The starting design is a nanobody modelled against an NRDE family protein from Gammaproteobacteria. Every structure and every verdict on binding here comes from computation, not measurement.

Target sequence: MCLILFAHQVNNQYPLVVAANRDEFHQRPTDASHYWLEHPQVLAGRDRQAGGSWMGVNRSGHFAAVTNSRDPEQTKAAERSRGELVLGYLQGDLSAQQYLDQLSLRAGAYAGFNLLLGDREDLWYVSNSGPSSEQSPRRLTPGIYGLSNASLDTPWPKVQRGKQVMAELLQHPLDHSALATAVDSRQLASKNQLDLQAMNTEMDQLLSAQFIVGDTYGTRATTTCWQTSAGKFHWKERSFDARGDLIEVVEKEV

Starting nanobody: DVQLVESGGGLVQPGGSLRLSCAASGFTFSRYLMGWFRQAPGKEREFIGAILPGSSSAFYAVSVKGRFTISRDNSKNTLYLQMNSLRPEDTAVYYCAALSLSDDDDEPYLYWGQGTLVTVSS

Predicted complex (target, then binder):
């Protein structure tokens, strides 16, 4: 997962609203969102190579998503896949806080991540990257947030655009097509809009678009989701080819 | 160990051409965004261009667009920079770099090469 825009308790009719893009190699074997046979309560896409997922919901009203957190200090391979973090929460019966307590004992086994865990009432954020004082789980307050491959609300151009669009959309009844516009820009950021990075920011310019089009790597899925006050999820996933053209749609209510 | 080794630098007259190579080892080359940078004496490092893991998706700095071409051969773990219509202001040490795109947790985020000198002089 490379970009997640979300609103927590901003609109009383929609306690959680999400628009997200997964960027990945086109040849990486992936299943579109479905109910998992071995976990029939879980609706998520499946990474067939690692076996886990990047984002999903369950029939108990839980939500989870993970992004990579880029950490230049990370110099060795991780023992465990970050995709298991999403599935582990959604398939089990632990509360978010119980899950996070157990995760704290093994967070060092993963490469850098940002993790979102939600239920009907709360949304939790945790990262295993950055200073240890910033790695504690946080129960998020009501607000509009953006998350990519840094920390929560790092003000990258793609994050700032998505938050502005989300704020406007929340003033109206939701629909999936409108919500997808929060993450649909193919426009690259200028040099002046990018954060300084080890690679002088211009190399990241190819990754600065919300929606990436490339012949071997790009945005493979856009997912829009919201939860109603009754706890029901509305979920739509659009899958794209290497030209950025729509090839598959999955729409579910959970 | 990870290595990025640039080669193909040298002395060339204005208007000439050079092709640089960057040989990569010790990591999964095909999962990396690959790029070229240069640094002239006394100046900050300048971005030249980058190429996505595919062989056709490249981006160039305005100063080199139309004159330089980036390509990669994932089967040989090699990045290339074809430099045409060279100018004295292109004189610099040229570096390749690799930035991880993989969701796999096996690979470090970032690597740099050691550089190759290009001198464009009349």
């Amino acid at each position: 997962m490379c970009l997640i825009l979300f609103a927590h308790q901003v609109n009383n009719q929609y306690p959680l609203v999400v628009a997200a893009n997964r960027d990945e190699f086109h040849q990486r074997p992936t299943d579109a969102s479905h109910y998992w046979l071995e976990h029939p309560q879980v609706l998520a896409g499946r990474d067939r190579q690692a076996g886990g997922s990047w984002m999903g919901v369950n029939r108990s009203g839980h939500f989870a998503a993970v992004t990579n957190s880029r950490d230049p200090e990370q110099t060795k391979a991780a023992e465990r896949s970050r995709g298991e973090l999403v599935l582990g929460y959604l398939q089990g019966d632990l509360s978010a806080q119980q899950y996070l307590d157990q995760l704290s004992l093994r967070a060092g086994a993963y490469a850098g991540f940002n993790l979102l865990l939600g239920d009907r009432e709360d949304l939790w954020y945790v990262s295993n990257s950055g200073p240890s004082s910033e790695q504690s789980p946080r129960r998020l307050t009501p607000g509009i947030y953006g998350l990519s491959n840094a920390s929560l609300d790092t003000p990258w151009p793609k994050v700032q655009r998505g938050k502005q669009v989300m704020a406007e959309l929340l003033q109206h009844p939701l629909d999936h097509s409108a919500l997808a516009t929060a993450v649909d820009s193919r426009q690259l950021a200028s040099k002046n809009q990018l954060d300084l990075q080890a690679m002088n920011t211009e190399m990241d310019q190819l990754l600065s678009a919300q929606f990436i089009v490339g012949d071997t790597y790009g945005t493979r899925a856009t997912t829009t989701c919201w939860q109603t006050s009754a706890g029901k999820f509305h979920w739509k996933e659009r899958s794209f080819d290497a030209r950025g053209d729509l090839i598959e749609v999955v729409e579910k209510e959970v | 160990d990870v290595q990025l080794v640039e080669s193909g630098g040298g002395l060339v007259q204005p208007g000439g051409s050079l092709r640089l190579s960057c040989a990569a080892s010790g990591f999964t080359f095909s999962r990396y965004l690959m790029g070229w940078f240069r640094q002239a004496p006394g100046k900050e490092r300048e971005f030249i261009g980058a190429i996505l893991p595919g062989s056709s998706s490249a981006f160039y700095a305005v100063s080199v667009k139309g004159r330089f071409t980036i390509s990669r051969d994932n089967s040989k773990n090699t990045l290339y920079l074809q430099m045409n219509s060279l100018r004295p202001e292109d004189t610099a040490v040229y570096y390749c770099a690799a930035l991880s795109l993989s969701d796999d947790d096996d690979e470090p985020y970032l690597y740099w090469g050691q550089g190759t000198l290009v001198t464009v002089s009349s």

Residues are numbered sequentially along each chain, not by an antibody scheme, and belong to the binder unless marked as the target's.

The nanobody gathers Leu33, Phe37, Phe47 and Leu99 around target Met203, while Leu52 and Phe59 meet target Leu206 on the same helix. Pro53 and Leu101 rest against target Phe25 and Tyr217. CDR3 also reaches a more polar region, where Asp104 and Asp105 form salt bridges with target Arg28 and Arg82, respectively.

## Mutant 1

Were the binder to take on Asp103Asn and Tyr109Gln, the predicted result would be weaker binding than the starting design's.

In CDR3, Asp103 hydrogen-bonds to target Asn68 but lies near the similarly charged target Glu24. Asparagine removes that charge, while glutamine at 109 removes a ring lying against target Arg70 and Pro72. The mutant cannot be placed reliably, so neither substitution can be singled out. The starting design remains the incumbent, the best so far.

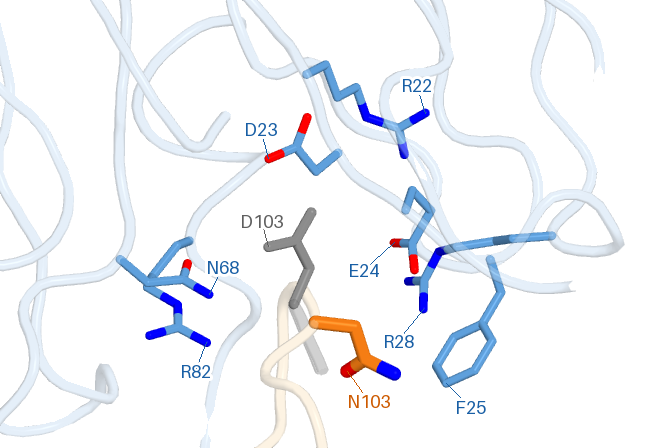
Asp103Asn, with the old side chain in gray, the new in orange, and target residues including Glu24, Arg28 and Asn68 in blue. Each close-up shows one of several predicted models, with close polar atoms joined by dashes; the text goes by what most predictions agree on, which may be fewer bonds.

## Mutant 2

Next come Gly54Ser and Asp105Glu: probably looser than the incumbent, according to the prediction.

The backbone of CDR2's Gly54 hydrogen-bonds to target Thr216, and Asp105 bonds to target Ala78 and Arg82. Serine restricts the backbone, and glutamate holds its charge farther out. Either could disturb this geometry, but no dependable pose emerges to show it.

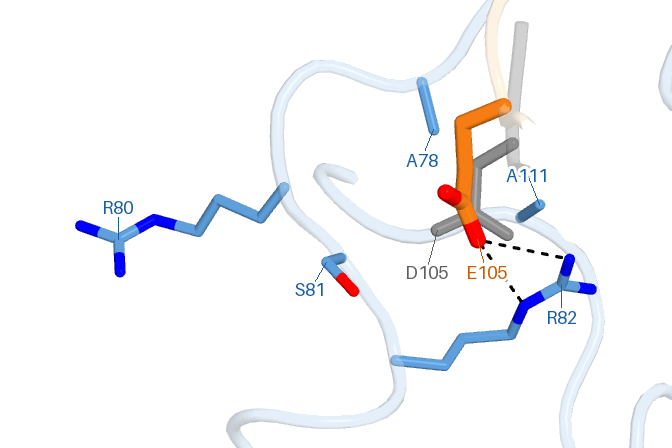
Asp105Glu beside target Ala78, Arg82 and Ala111.

## Mutant 3

The expected effect of Leu33Ile, Pro53Gly and Tyr109Arg on affinity is detrimental.

These alter packing in all three CDRs: Leu33 against target Met203, Pro53 against target Phe25 and Tyr217, and Tyr109 against target Arg70 and Pro72. The new arginine might repel target Arg70, though the mutant's placement is too uncertain to tell.

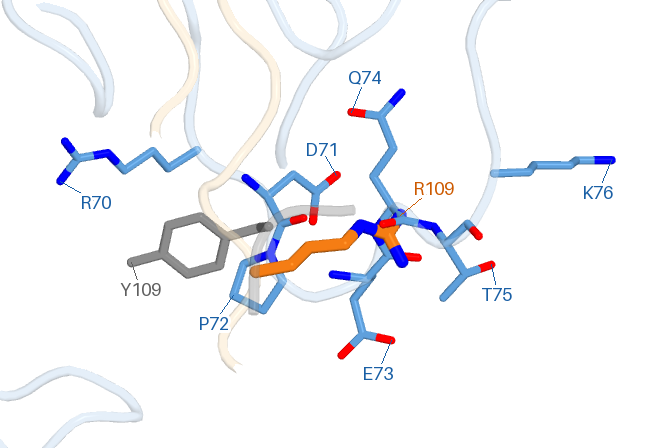
Tyr109Arg, laid onto the incumbent's pose, near target Arg70, Asp71 and Pro72.

## Mutant 4

Combining Gly35Val, Gly54Arg and Asp103Asn is predicted to weaken binding.

Gly35 in CDR1 only grazes target Met203, and Gly54 meets target Thr216 through its backbone. Adding side chains may crowd either site, but there is no trustworthy pose to inspect. Asp103Asn has now lost twice, always in company, so its own effect is unknown.

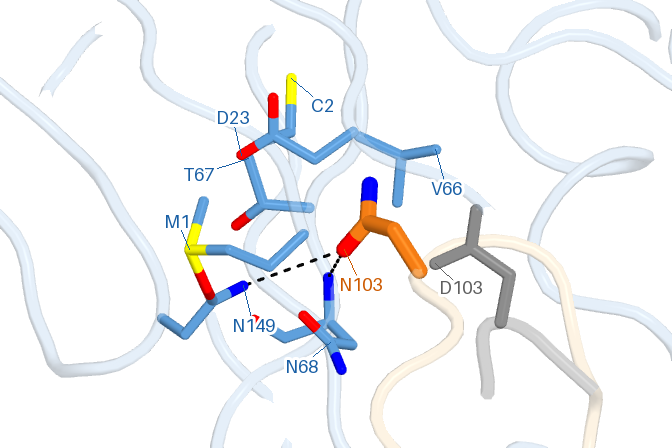
Asp103Asn with target Asp23, Thr67 and Asn68.

## Mutant 5

Were the binder to adopt Ser55Asp, Ala58Ser and Asp103Ser, the result would be an improvement in predicted binding.

Ser103 hydrogen-bonds to target Glu24, the acid that aspartate probably repelled, and its backbone bonds to target Asn68 and Arg82. A small, neutral hydroxyl plausibly suits this spot. In CDR2, positions 55 and 58 go from no lasting contact to brushing target Asp215 and Leu206, respectively. Position 103 offers the clearest explanation, though it is not tested alone. All three substitutions carry forward into the new incumbent.

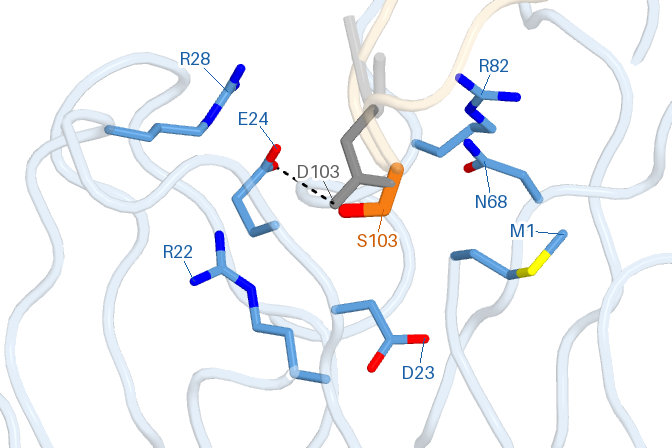
Asp103Ser among target Glu24, Arg28, Asn68 and Arg82.

## Mutant 6

Consider Leu33Ile, Met34Leu and Phe59Tyr: as modelled, probably far looser than the incumbent.

Leu33 now nestles against target Met203, Leu206 and Leu207, Met34 skims target Met203, and Phe59 covers target Gln205 and Leu206. No reliable pose is found. A snug fit against this helix may leave little room for even a shifted branch or an added hydroxyl.

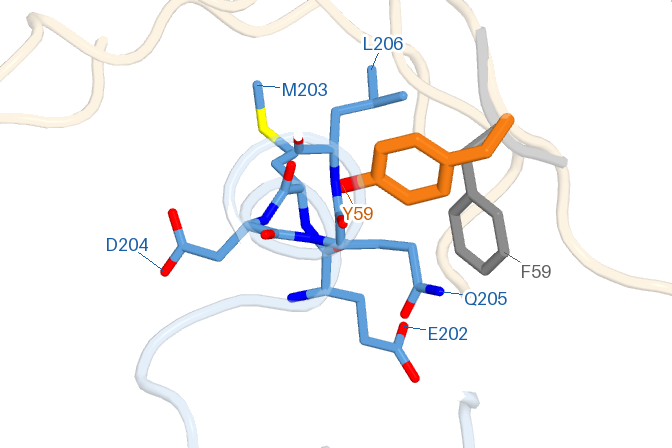
Phe59Tyr, overlaid on the incumbent's pose, by target Met203, Gln205 and Leu206.

## Mutant 7

The computed effect of Ser56Ile, Ser102Met and Tyr109Arg on affinity is strongly detrimental.

Ser56 hydrogen-bonds to target Asp215, and Ser102 to target Arg28. Their hydrophobic replacements lack the hydroxyl for those bonds, and arginine again replaces the ring beside target Arg70. These are plausible costs, but the new contacts cannot be determined.

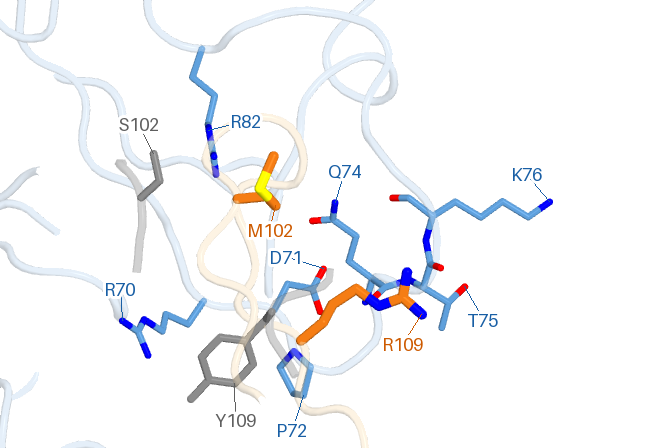
Ser102Met and Tyr109Arg, laid onto the incumbent's pose, with target Arg70, Pro72 and Arg82.

## Mutant 8

Pairing Pro53Gly with Leu99Arg is predicted to strengthen binding greatly.

In CDR3, Arg99 keeps leucine's contact with target Met203 and adds a salt bridge to target Asp204. Arginine suits such a boundary, since its hydrocarbon stem can pack while its charged tip reaches an acid.

Gly53 gives up proline's contacts with target Phe25 and Tyr217 and only brushes target Asp215, and Leu52 leaves target Leu206. In exchange, Gly54's backbone bonds to target Asp215 and Ser57 to the backbone of target Val213, suggesting that a more flexible CDR2 resettles. Ser103 also gains a bond to target Arg28.

Pro53Gly appeared in the losing third mutant, but with other partners, so the credit cannot be divided. Both substitutions join the incumbent.

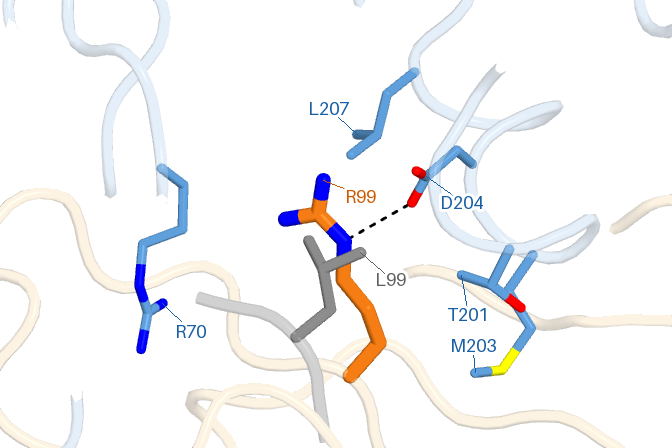
Leu99Arg beside target Arg70, Met203 and Asp204.

## Mutant 9

Were the binder to take on Asp55Gly and Tyr109Gln, a large loss of binding would be expected.

Gly55 removes a negative charge near target Asp215, which might seem helpful. However, Gln109 makes no stable contact where tyrosine lay against target Arg70 and Pro72. Arg99 also loses its packing against target Met203 and approaches the positive target Arg70. Losing the ring is the likelier cause, although it is not isolated.

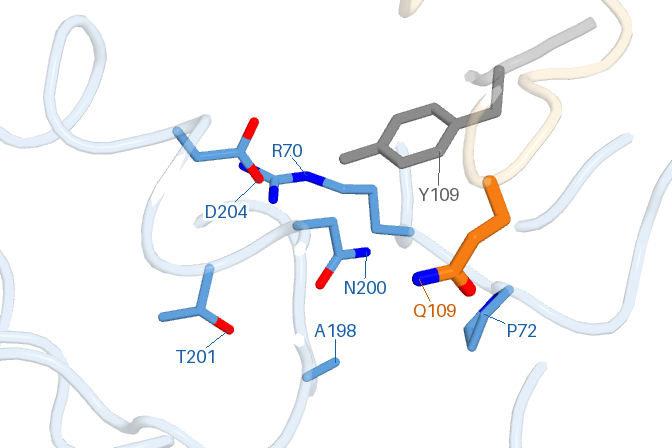
Tyr109Gln with target Arg70, Pro72 and Asp204.

## Mutant 10

Now take Ala97Trp, Ser102Glu and Asp105Val, all in CDR3: probably looser than the incumbent, by prediction.

The incumbent's Asp105 forms salt bridges with target Arg70 and Arg82, which valine cannot replace. Trp97 meets target Met203 as alanine did, and Leu110 and Trp112 join it, but Leu33, Phe47 and Arg99 lose that contact. Glu102, previously a lightly touching serine, gains packing against target Phe25 and a backbone bond to target Arg70, apparently too little to compensate.

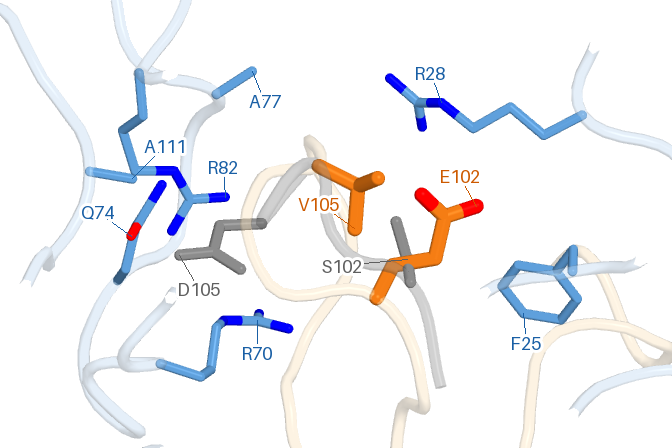
Asp105Val and Ser102Glu among target Phe25, Arg70 and Arg82.

## Mutant 11

The predicted effect of Ala50Leu, Phe59Asn and Leu101Val on affinity is severely detrimental.

Leucine adds bulk where CDR2's Ala50 already meets target Met203. Asparagine removes the ring over target Gln205 and Leu206, and valine shortens the reach toward target Phe25, Leu207 and Tyr217. Both crowding and gaps are possible, though the pose is unresolved.

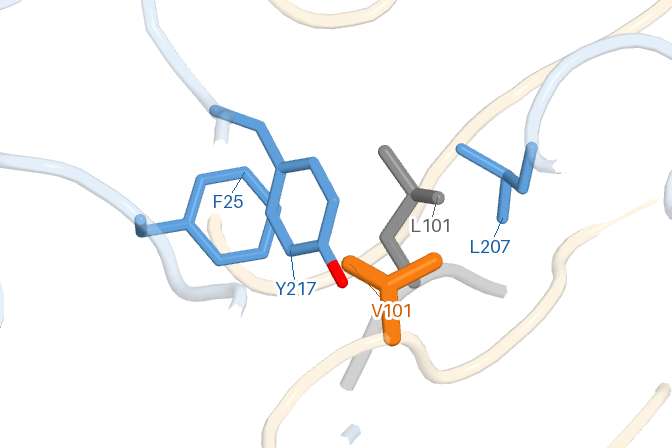
Leu101Val beside target Phe25, Leu207 and Tyr217.

## Mutant 12

Arg31Ile together with Ala97Thr sharply weakens modelled binding.

In CDR1, Ile31 preserves arginine's packing against target Phe25, but the larger, more polar Thr97 scarcely reaches target Met203. The nanobody shifts, separating Leu33 from target Leu206 and Leu207 and breaking Gly54's bond to target Asp215. The cost seems spread across the interface, despite a new bond from Ser102 to target Glu24.

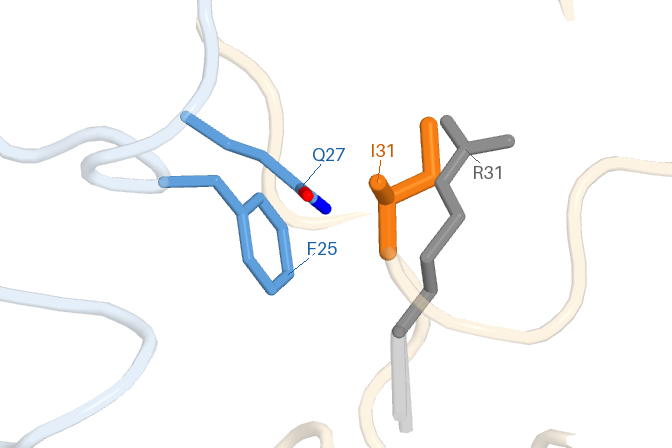
Arg31Ile next to target Phe25 and Gln27.

## Mutant 13

Were the binder to acquire Arg31Tyr, Asp104Ser and Tyr109Asn, predicted binding would fall steeply.

Tyr31 stays against target Phe25 and hydrogen-bonds to target Gln49. Asn109 trades tyrosine's packing for contact with target Gln74 and a bond to the backbone of target Asp71. Ser104 forfeits both the salt bridge to target Arg28 and the bond to target Gln49, and the pose moves. The new hydrogen bonds apparently do not repay the lost charge pair and ring.

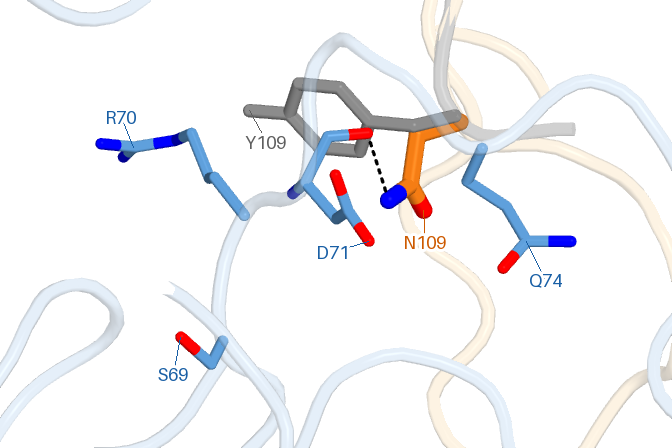
Tyr109Asn, with the old binder laid onto the new pose, near target Arg70, Asp71 and Gln74.

## Mutant 14

Consider Ser30Leu, Ala50Met and Asp105Tyr: as computed, probably much looser than the incumbent.

Position 30 in CDR1 remains peripheral, grazing target Phe25 and Thr216. Met50 meets target Leu206 instead of target Met203, which also loses its contact with Phe47. Tyr105 still lies against target Arg70 and Ala111 but cannot form aspartate's salt bridges. Lost charge pairing and disturbed packing may both contribute.

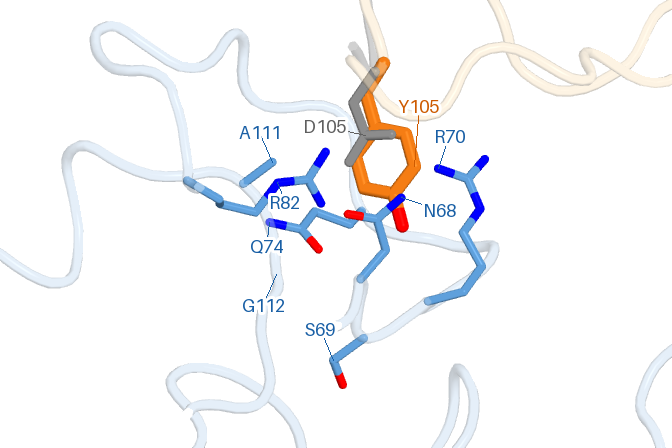
Asp105Tyr among target Arg70, Arg82 and Ala111.

## What the predictions favor

The best design is Mutant 8, carrying Pro53Gly, Ser55Asp, Ala58Ser, Leu99Arg and Asp103Ser. Its interface is confidently modelled, and it is predicted to bind far better than the starting design.

Final nanobody: DVQLVESGGGLVQPGGSLRLSCAASGFTFSRYLMGWFRQAPGKEREFIGAILGGDSSSFYAVSVKGRFTISRDNSKNTLYLQMNSLRPEDTAVYYCAARSLSSDDDEPYLYWGQGTLVTVSS

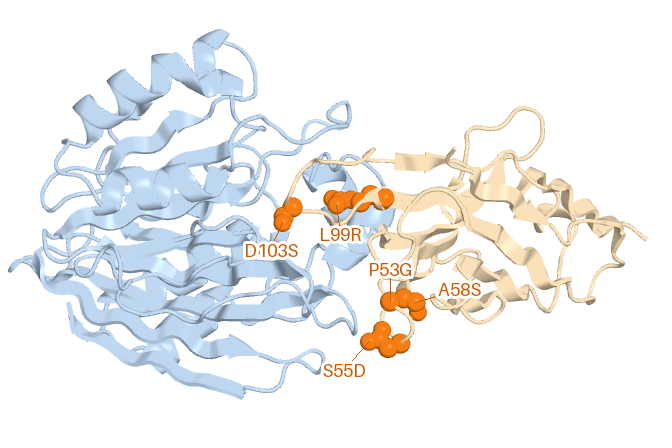
The final complex, with the target in pale blue, the binder in pale orange and the substituted side chains as orange spheres.

Because substitutions always came in groups, preferences at single positions are inferences. The predictions favor a close hydrophobic fit around target Met203, Leu206 and Leu207, supplied by Leu33, Phe37, Phe47, Phe59 and Leu101, with small alanines at 50 and 97. At its edge, they favor arginine at 99 to reach target Asp204, together with glycines at 53 and 54 near target Asp215.

In the polar region, they favor aspartates at 104 and 105 facing target Arg28, Arg70 and Arg82, a neutral serine at 103 beside target Glu24, and tyrosine at 109 against target Arg70 and Pro72. They disfavor designs that enlarge the alanines, reshape the hydrophobic side chains at 33, 59 or 101, replace either aspartate, or give up the ring at 109.